# A minibinder against an Aphanomyces PH domain-containing protein

## The starting design

The starting design is a 77-residue minibinder that lays a helix and a strand against a PH domain-containing protein from Aphanomyces. The structures and binding outcomes that follow all come from computation, not measurement.

Target sequence: MSIINLDDNVKQGVLYKRGAGGFLKRKNWKRRYFQLNDGELRYYDTTSGVQKGVVRLSTNDFVEIMPRDCYKTGTSASTEWRLAVNTPSRRFFLSASTEYDMYQWADAITRALPASRRILYQMH

Starting binder: EEHFILLFALLLRKNRGDDHRVDIEISDDDITIRFLDLSRPPREIITSAERYFKIISQDGDTITLRPGKSARELLLQ

Modelled complex:
Amino acid sequence: MSIINLDDNVKQGVLYKRGAGGFLKRKNWKRRYFQLNDGELRYYDTTSGVQKGVVRLSTNDFVEIMPRDCYKTGTSASTEWRLAVNTPSRRFFLSASTEYDMYQWADAITRALPASRRILYQMH
Amino acid sequence: EEHFILLFALLLRKNRGDDHRVDIEISDDDITIRFLDLSRPPREIITSAERYFKIISQDGDTITLRPGKSARELLLQ
Repeated sequence: MSIINLDDNVKQGVLYKRGAGGFLKRKNWKRRYFQLNDGELRYYDTTSGVQKGVVRLSTNDFVEIMPRDCYKTGTSASTEWRLAVNTPSRRFFLSASTEYDMYQWADAITRALPASRRILYQMH
Repeated sequence: EEHFILLFALLLRKNRGDDHRVDIEISDDDITIRFLDLSRPPREIITSAERYFKIISQDGDTITLRPGKSARELLLQ
């Protein structure tokens, strides 16, 4: 078995992240490579590998499984398996490839929180 | 390291038929679940949980579980 970034990354893989949009711009789901490590959720362009951003997990952040206010738009390749990462200043929507992967990401992100490890979960 | 949320989510899926809104808190050894729309956890959830988890406490709408030896069997369902 190869030890590739296991000590450095709690979880990694592809997620769709909903773009911020802008004036006259549609909020679209974007395919990103995510790495969770050392309390940070970093994401990268899947083709170029350029880092596109980071979510520094902090006290009072929490994960939501299947958030009710997160609609799939158009015919994007994102799935129904939705997560929200909530910070005091921003609400990030993510889409996992499978239901199982959604639960695994929710667990991993929540365990990386520095204090209270809380999830809001709603089963349909 | 156990994936407590995954295990509990699979337990809820095993008991399909009712919608559940829960607030979940994870400690080092335990998972605490508060059922947001109910006065106490559904009986069928408690019965199913006893197979895969040890019930540490149960108080009102809240139940605290510790994964037992059989908890990983949920992953095979």

The binder's first strand pairs with the target's strand, H20, V22, I24 and I26 making backbone hydrogen bonds to target M123, Y121, I119 and R117. Its first helix rests I5, L6, A9 and L12 on a surface that includes target Y100, Y103, I119 and Y121. Binder E1, R13, D23 and D28 form salt bridges with target R111, E99, R118 and R117, respectively.

Each mutant is built from, and compared with, the current lead, the best design so far.

## The strand and the helix beside it

In which direction does E25R, on the binder's first strand, shift affinity?

Result: Neither; predicted affinity is about the same. E25 only grazes target S116 and R117, and arginine finds no lasting partner. Binder H3 and I5 lose some packing on the target's helix, at no evident cost. The lead keeps E25.

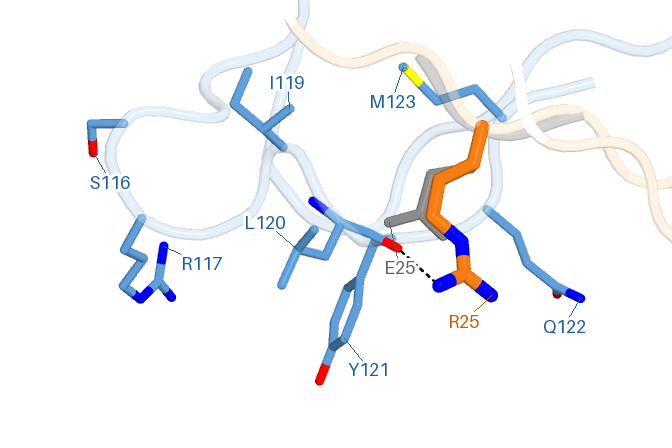
E25R near target S116, R117 and I119 through M123, with the old side chain gray, the new one orange and target residues blue. Dashes in these pictures mark polar contacts in a single prediction; the text counts only contacts that most of the models share.

Which way does binding move with R13H in the first helix and D23Q in the strand?

Result: Downward, in the prediction. R13 and D23 form salt bridges with target E99 and R118, and the mutant has no reliable docked position. Mostly neutral histidine and neutral glutamine would give up those charge pairs, but the blame cannot be divided. Neither is kept.

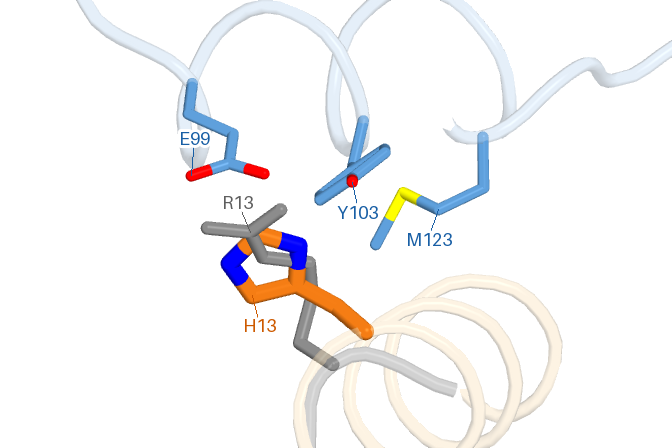
R13H, laid onto the earlier design's pose, near target E99, Y103 and M123.

Would R13E alone hurt the binder's hold?

Result: Yes, it is predicted to hurt. R13 packs against target E99 and pairs with its charge; with glutamate, the placement of the binder becomes uncertain. Turning an attraction into repulsion between two acids is the likely reason. R13 stays.

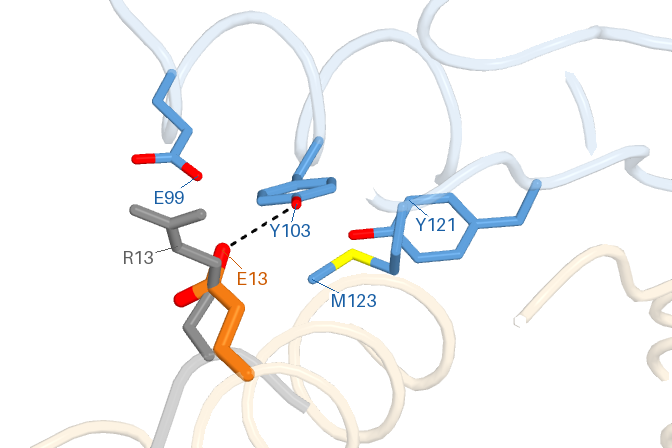
R13E near target E99, Y103, Y121 and M123.

## The loop leading into the strand, and its neighbours

Rank the loop mutation D19G against the current lead: which binds more strongly?

Result: The mutant is predicted to be stronger. D19 rests on target H124, whereas glycine just brushes M123. Binder I5 gains packing on target Y103 but leaves T110, R21 shifts from target Q122 to R68, and H3 loses packing on D107. Glycine may allow a backbone turn that suits the adjoining strand. D19G is carried forward.

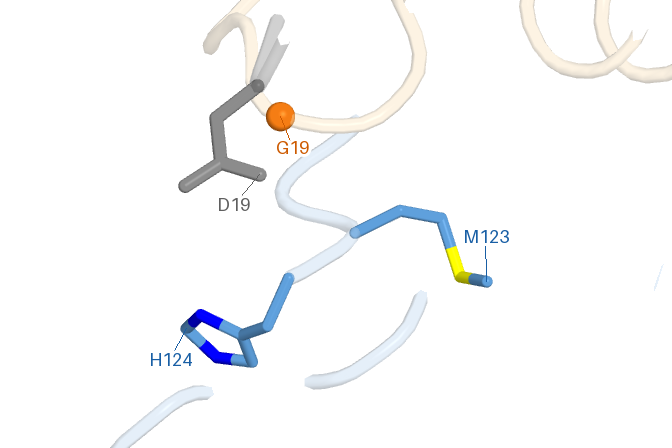
D19G beside target M123 and H124.

Were this new lead to carry R13H and D23Q, how would it fare?

Result: Far worse, by prediction. The lead still has its salt bridges to target E99 and R118, and replacing both binder partners again leaves no convincing complex. G19 does not rescue the pair, which is dropped.

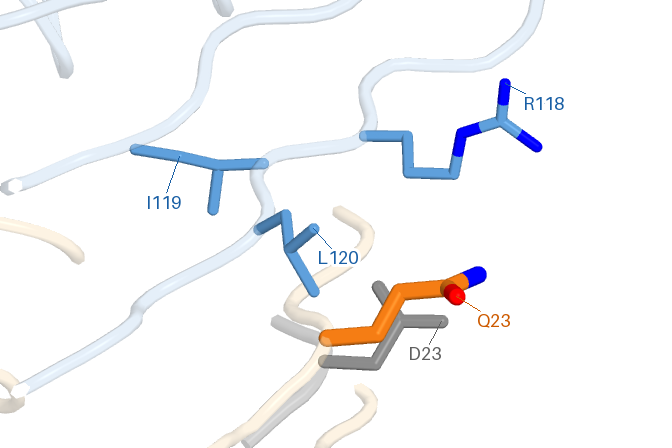
D23Q near target R118, I119 and L120.

In which direction do D18L in the loop and H20S, D23S and I26Q in the strand together shift affinity?

Result: Downward; predicted affinity falls sharply. In the lead, D18 and H20 lightly touch the target's end, D23 pairs with target R118, and I26 bonds to the R117 backbone. The mutant cannot be placed with confidence. Serine and glutamine favor strands less than isoleucine does, so the pairing may suffer, but no mutation is isolated. All are discarded.

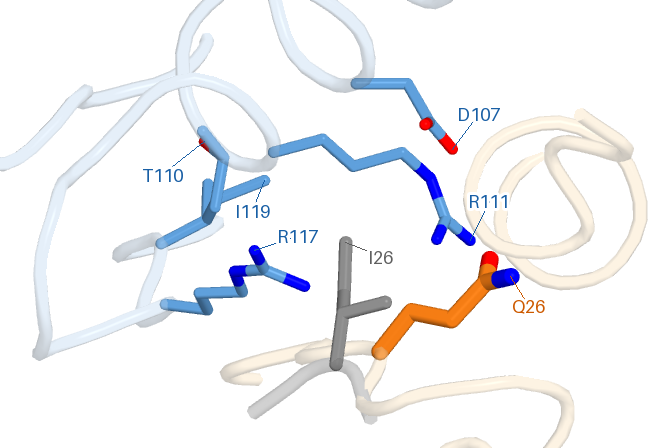
I26Q, laid onto the earlier design's pose, near target D107, T110, R111, R117 and I119.

Which way does binding move with G19A?

Result: Downward, as modelled. Alanine restores packing on target H124. At the far end, binder H3 gains a hydrogen bond to target D107 while F4 and I5 lose theirs, and I5 shifts from Y103 to T110. Both aspartate and alanine touch H124 and both trail glycine, suggesting that backbone freedom matters more here than that contact. G19 stays.

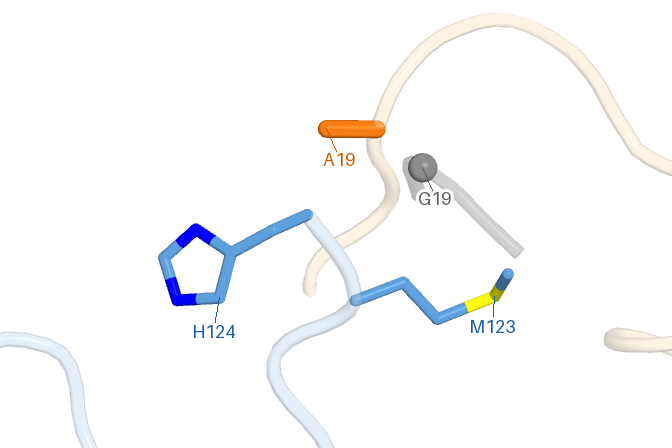
G19A beside target M123 and H124.

## The nonpolar centre

Would A9I and R13H, both in the first helix, hurt binding?

Result: Yes, they are predicted to hurt badly. A9 sits on target Y103 and R13 pairs with E99; the mutant settles into no dependable arrangement. Isoleucine branches close to the backbone and may fit awkwardly, but its effect cannot be separated from the histidine's. Neither is kept.

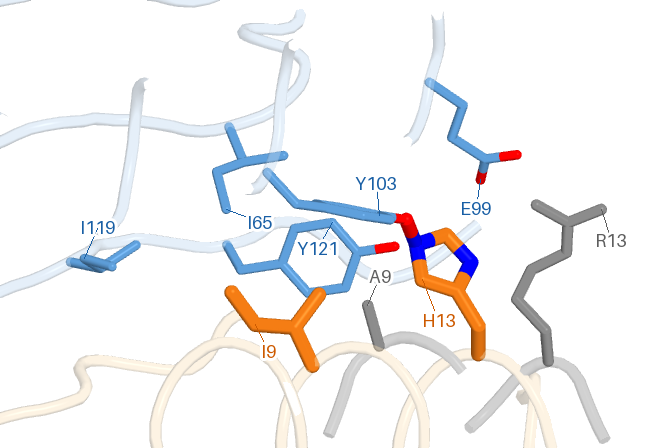
R13H and A9I near target I65, E99, Y103, I119 and Y121.

Rank A9L in the helix plus I26V in the strand against the current lead: which is stronger?

Result: The mutant appears stronger in the model. Alanine reaches only target Y103, while leucine spans I65, Y103 and Y121. V26 preserves the backbone bond to target R117. Binder L6 gains packing on Q104 and D107, H3 replaces F4 and I5 as hydrogen-bond partner to D107, and I5 leaves Y103. Better filling of the nonpolar patch is a plausible cause, though the mutations are not tested apart. Both are carried forward.

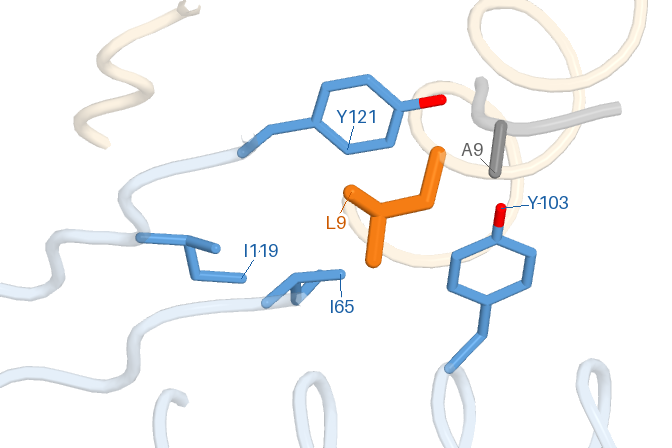
A9L among target I65, Y103, I119 and Y121.

Were the strand to carry I24V, how would the binder fare?

Result: Far worse, by prediction. Valine makes the same backbone hydrogen bond to target I119 as isoleucine, so the contacts do not explain the loss. The missing methyl group might matter for packing beneath the strand. I24 stays.

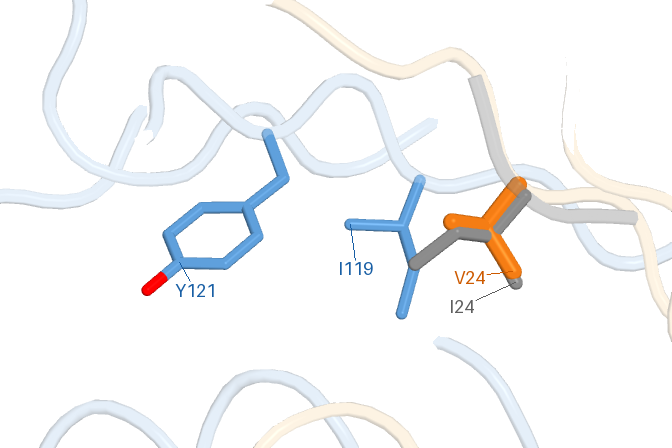
I24V near target I119 and Y121.

## The start of the helix and the strand's side chains

In which direction does H3S, just before the first helix, shift affinity?

Result: Upward; affinity is expected to rise. Histidine and serine both hydrogen-bond to target D107 and pack on R111, so the contacts offer no clear reason. Serine often caps the start of a helix and may sit more comfortably here. H3S is carried forward.

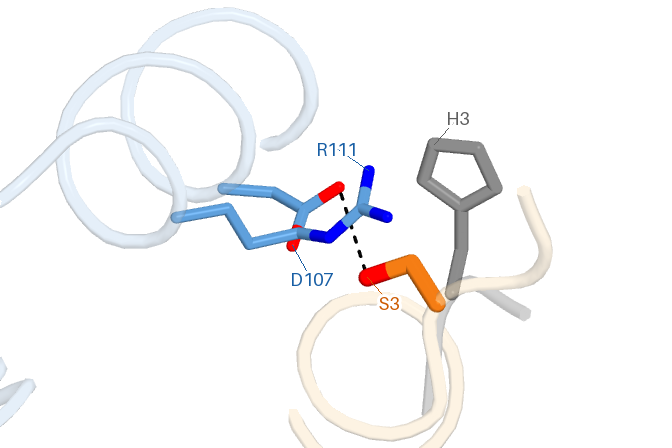
H3S beside target D107 and R111.

Which way does binding move with R21H and D23A in the strand, R51E in the second helix and L76F in the third?

Result: Upward, in the prediction. R21 lies close to the like charge of target R68; histidine removes that pairing and hydrogen-bonds to Q122. A23 gives up the salt bridge to target R118 and only skims I119, so that bridge is dispensable in this combination. Positions 51 and 76 make no steady contact before or after, while binder I5 and H20 gain packing on target D107 and Y121. Relief of repulsion may contribute, but the credit belongs to the set, which is carried forward.

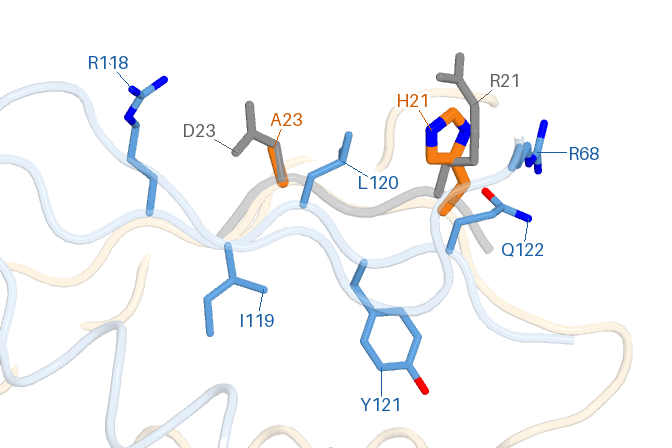
R21H and D23A near target R68 and R118 through Q122.

Would I5L and R13H in the first helix hurt binding?

Result: No, little change is predicted. Leucine keeps target D107 and exchanges R111 for T110 and I119. R13, now packing on target E99 and Y103 without a salt bridge, gives way to a histidine that hydrogen-bonds to E99 and still touches Y103. Histidine is thus tolerated here, perhaps because the improved interface depends less on that charge, or because leucine compensates. The lead is unchanged.

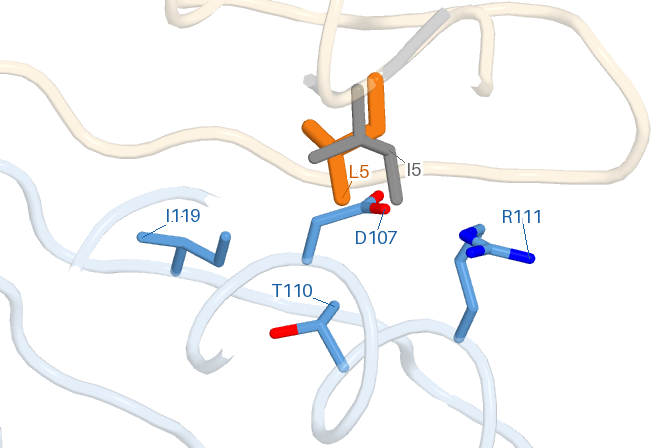
I5L near target D107, T110, R111 and I119.

Rank H21T against the current lead: which binds more strongly?

Result: The lead is predicted to be stronger. Threonine retains the hydrogen bond to target Q122 but packs on L120 instead. Binder V22 gains target M123, while L9, H20 and V22 all lose packing on Y121. A hydrogen bond alone seems insufficient. H21 stays.

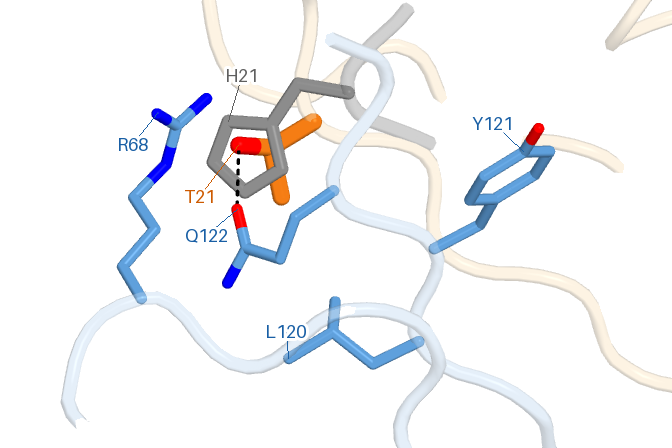
H21T near target R68, L120, Y121 and Q122.

Were the binder to carry H21I, how would it fare?

Result: It is expected to do worse. Isoleucine cannot hydrogen-bond through its side chain and only grazes target Q122 and its neighbours. Binder H20 loses packing on target Y121, and I5 on D107. Histidine's advantage over arginine, threonine and isoleucine may lie in both bonding to and resting on Q122 without much charge. H21 stays.

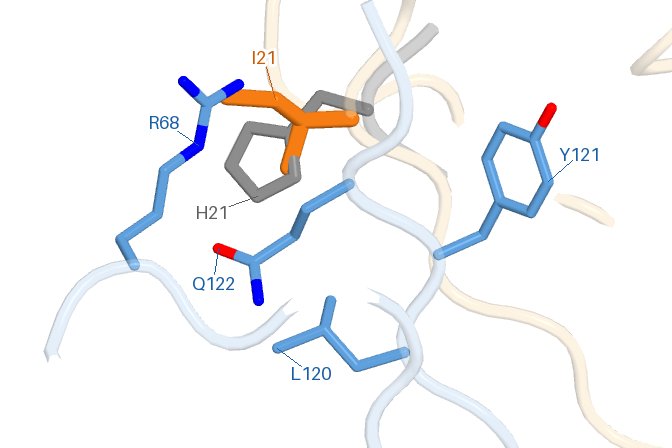
H21I near target R68, L120, Y121 and Q122.

## Along the first helix

In which direction does S3N shift affinity?

Result: Downward; predicted affinity drops. In the current lead, serine hydrogen-bonds to both target D107 and R111, whereas asparagine scarcely reaches either. Asparagine can also cap helices, so serine's edge over it and histidine probably reflects a compact fit. S3 stays.

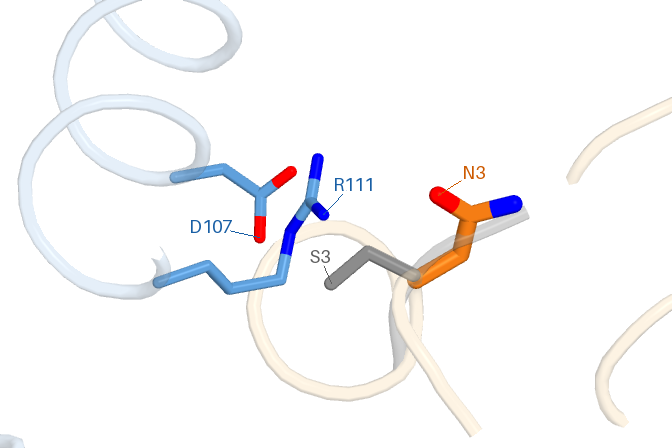
S3N beside target D107 and R111.

Which way does binding move with I5W, L6I and R13M in the helix and A23V in the strand?

Result: Steeply downward, as modelled. In the lead, I5, L6 and R13 cover the target's helix from R111 to E99, and A23 makes only slight contact. The mutant yields no trustworthy docking. Tryptophan may crowd the interface, and methionine offers E99 no good polar partner, but the causes are entangled. None is kept.

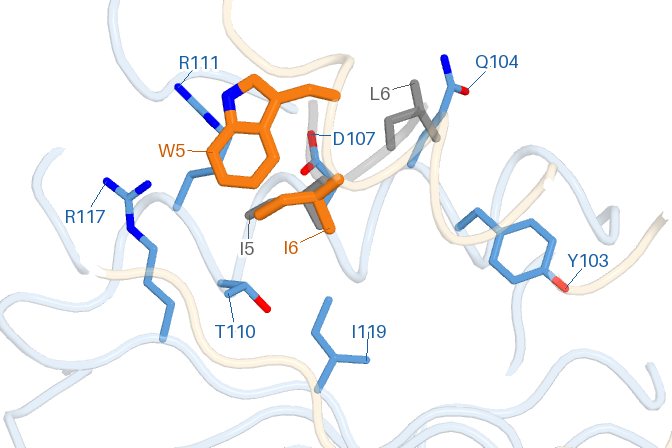
L6I and I5W near target Y103, Q104, D107, T110, R111, R117 and I119.

Would L9Q and L10A in the helix, with R16E and L36N in loops, hurt binding?

Result: Yes, a large loss is predicted. L9 fills the target's I65, Y103 and Y121 patch, L10 rests on Y100, R16 forms a salt bridge with E99, and L36 brushes L120. The mutant's position is unresolved. Together the mutations remove nonpolar surface and bring an acid toward E99, and either could be responsible. All are discarded.

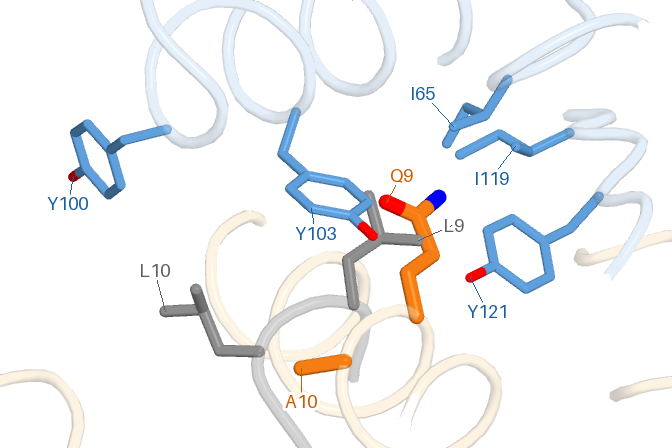
L9Q and L10A near target I65, Y100, Y103, I119 and Y121.

## What the target wants

The best design carries H3S, A9L, D19G, R21H, D23A, I26V, R51E and L76F. It is predicted to bind far better than the start, with a confidently modelled interface.

Final binder: EESFILLFLLLLRKNRGDGHHVAIEVSDDDITIRFLDLSRPPREIITSAEEYFKIISQDGDTITLRPGKSARELLFQ

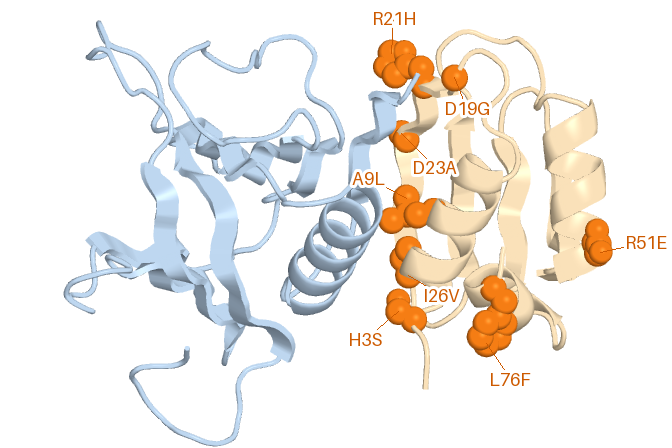
The final complex, with the target pale blue, the binder pale orange and side chains that differ from the start as orange spheres.

The predictions favor a binder strand whose positions 20, 22, 24 and 26 pair with the target's backbone from M123 to R117, with isoleucine at 24 and a flexible glycine at 19. Beside it, they favor a nonpolar helix face: L9 on target I65, Y103 and Y121, supported by L6, L10, L12 and isoleucine or leucine at 5.

At the edges, they favor a small serine at 3 for target D107 and R111, histidine at 21 for Q122, and positive or hydrogen-bonding side chains at 13 and 16 near E99. The salt bridge to target R118 appears optional.

They disfavor an acid at 13, valine at 24, asparagine at 3, aspartate or alanine at 19, and threonine or isoleucine at 21. Less certainly, since the evidence comes from combined mutations, they argue against a positive charge beside target R68 and against polar or very bulky side chains on the helix's nonpolar face.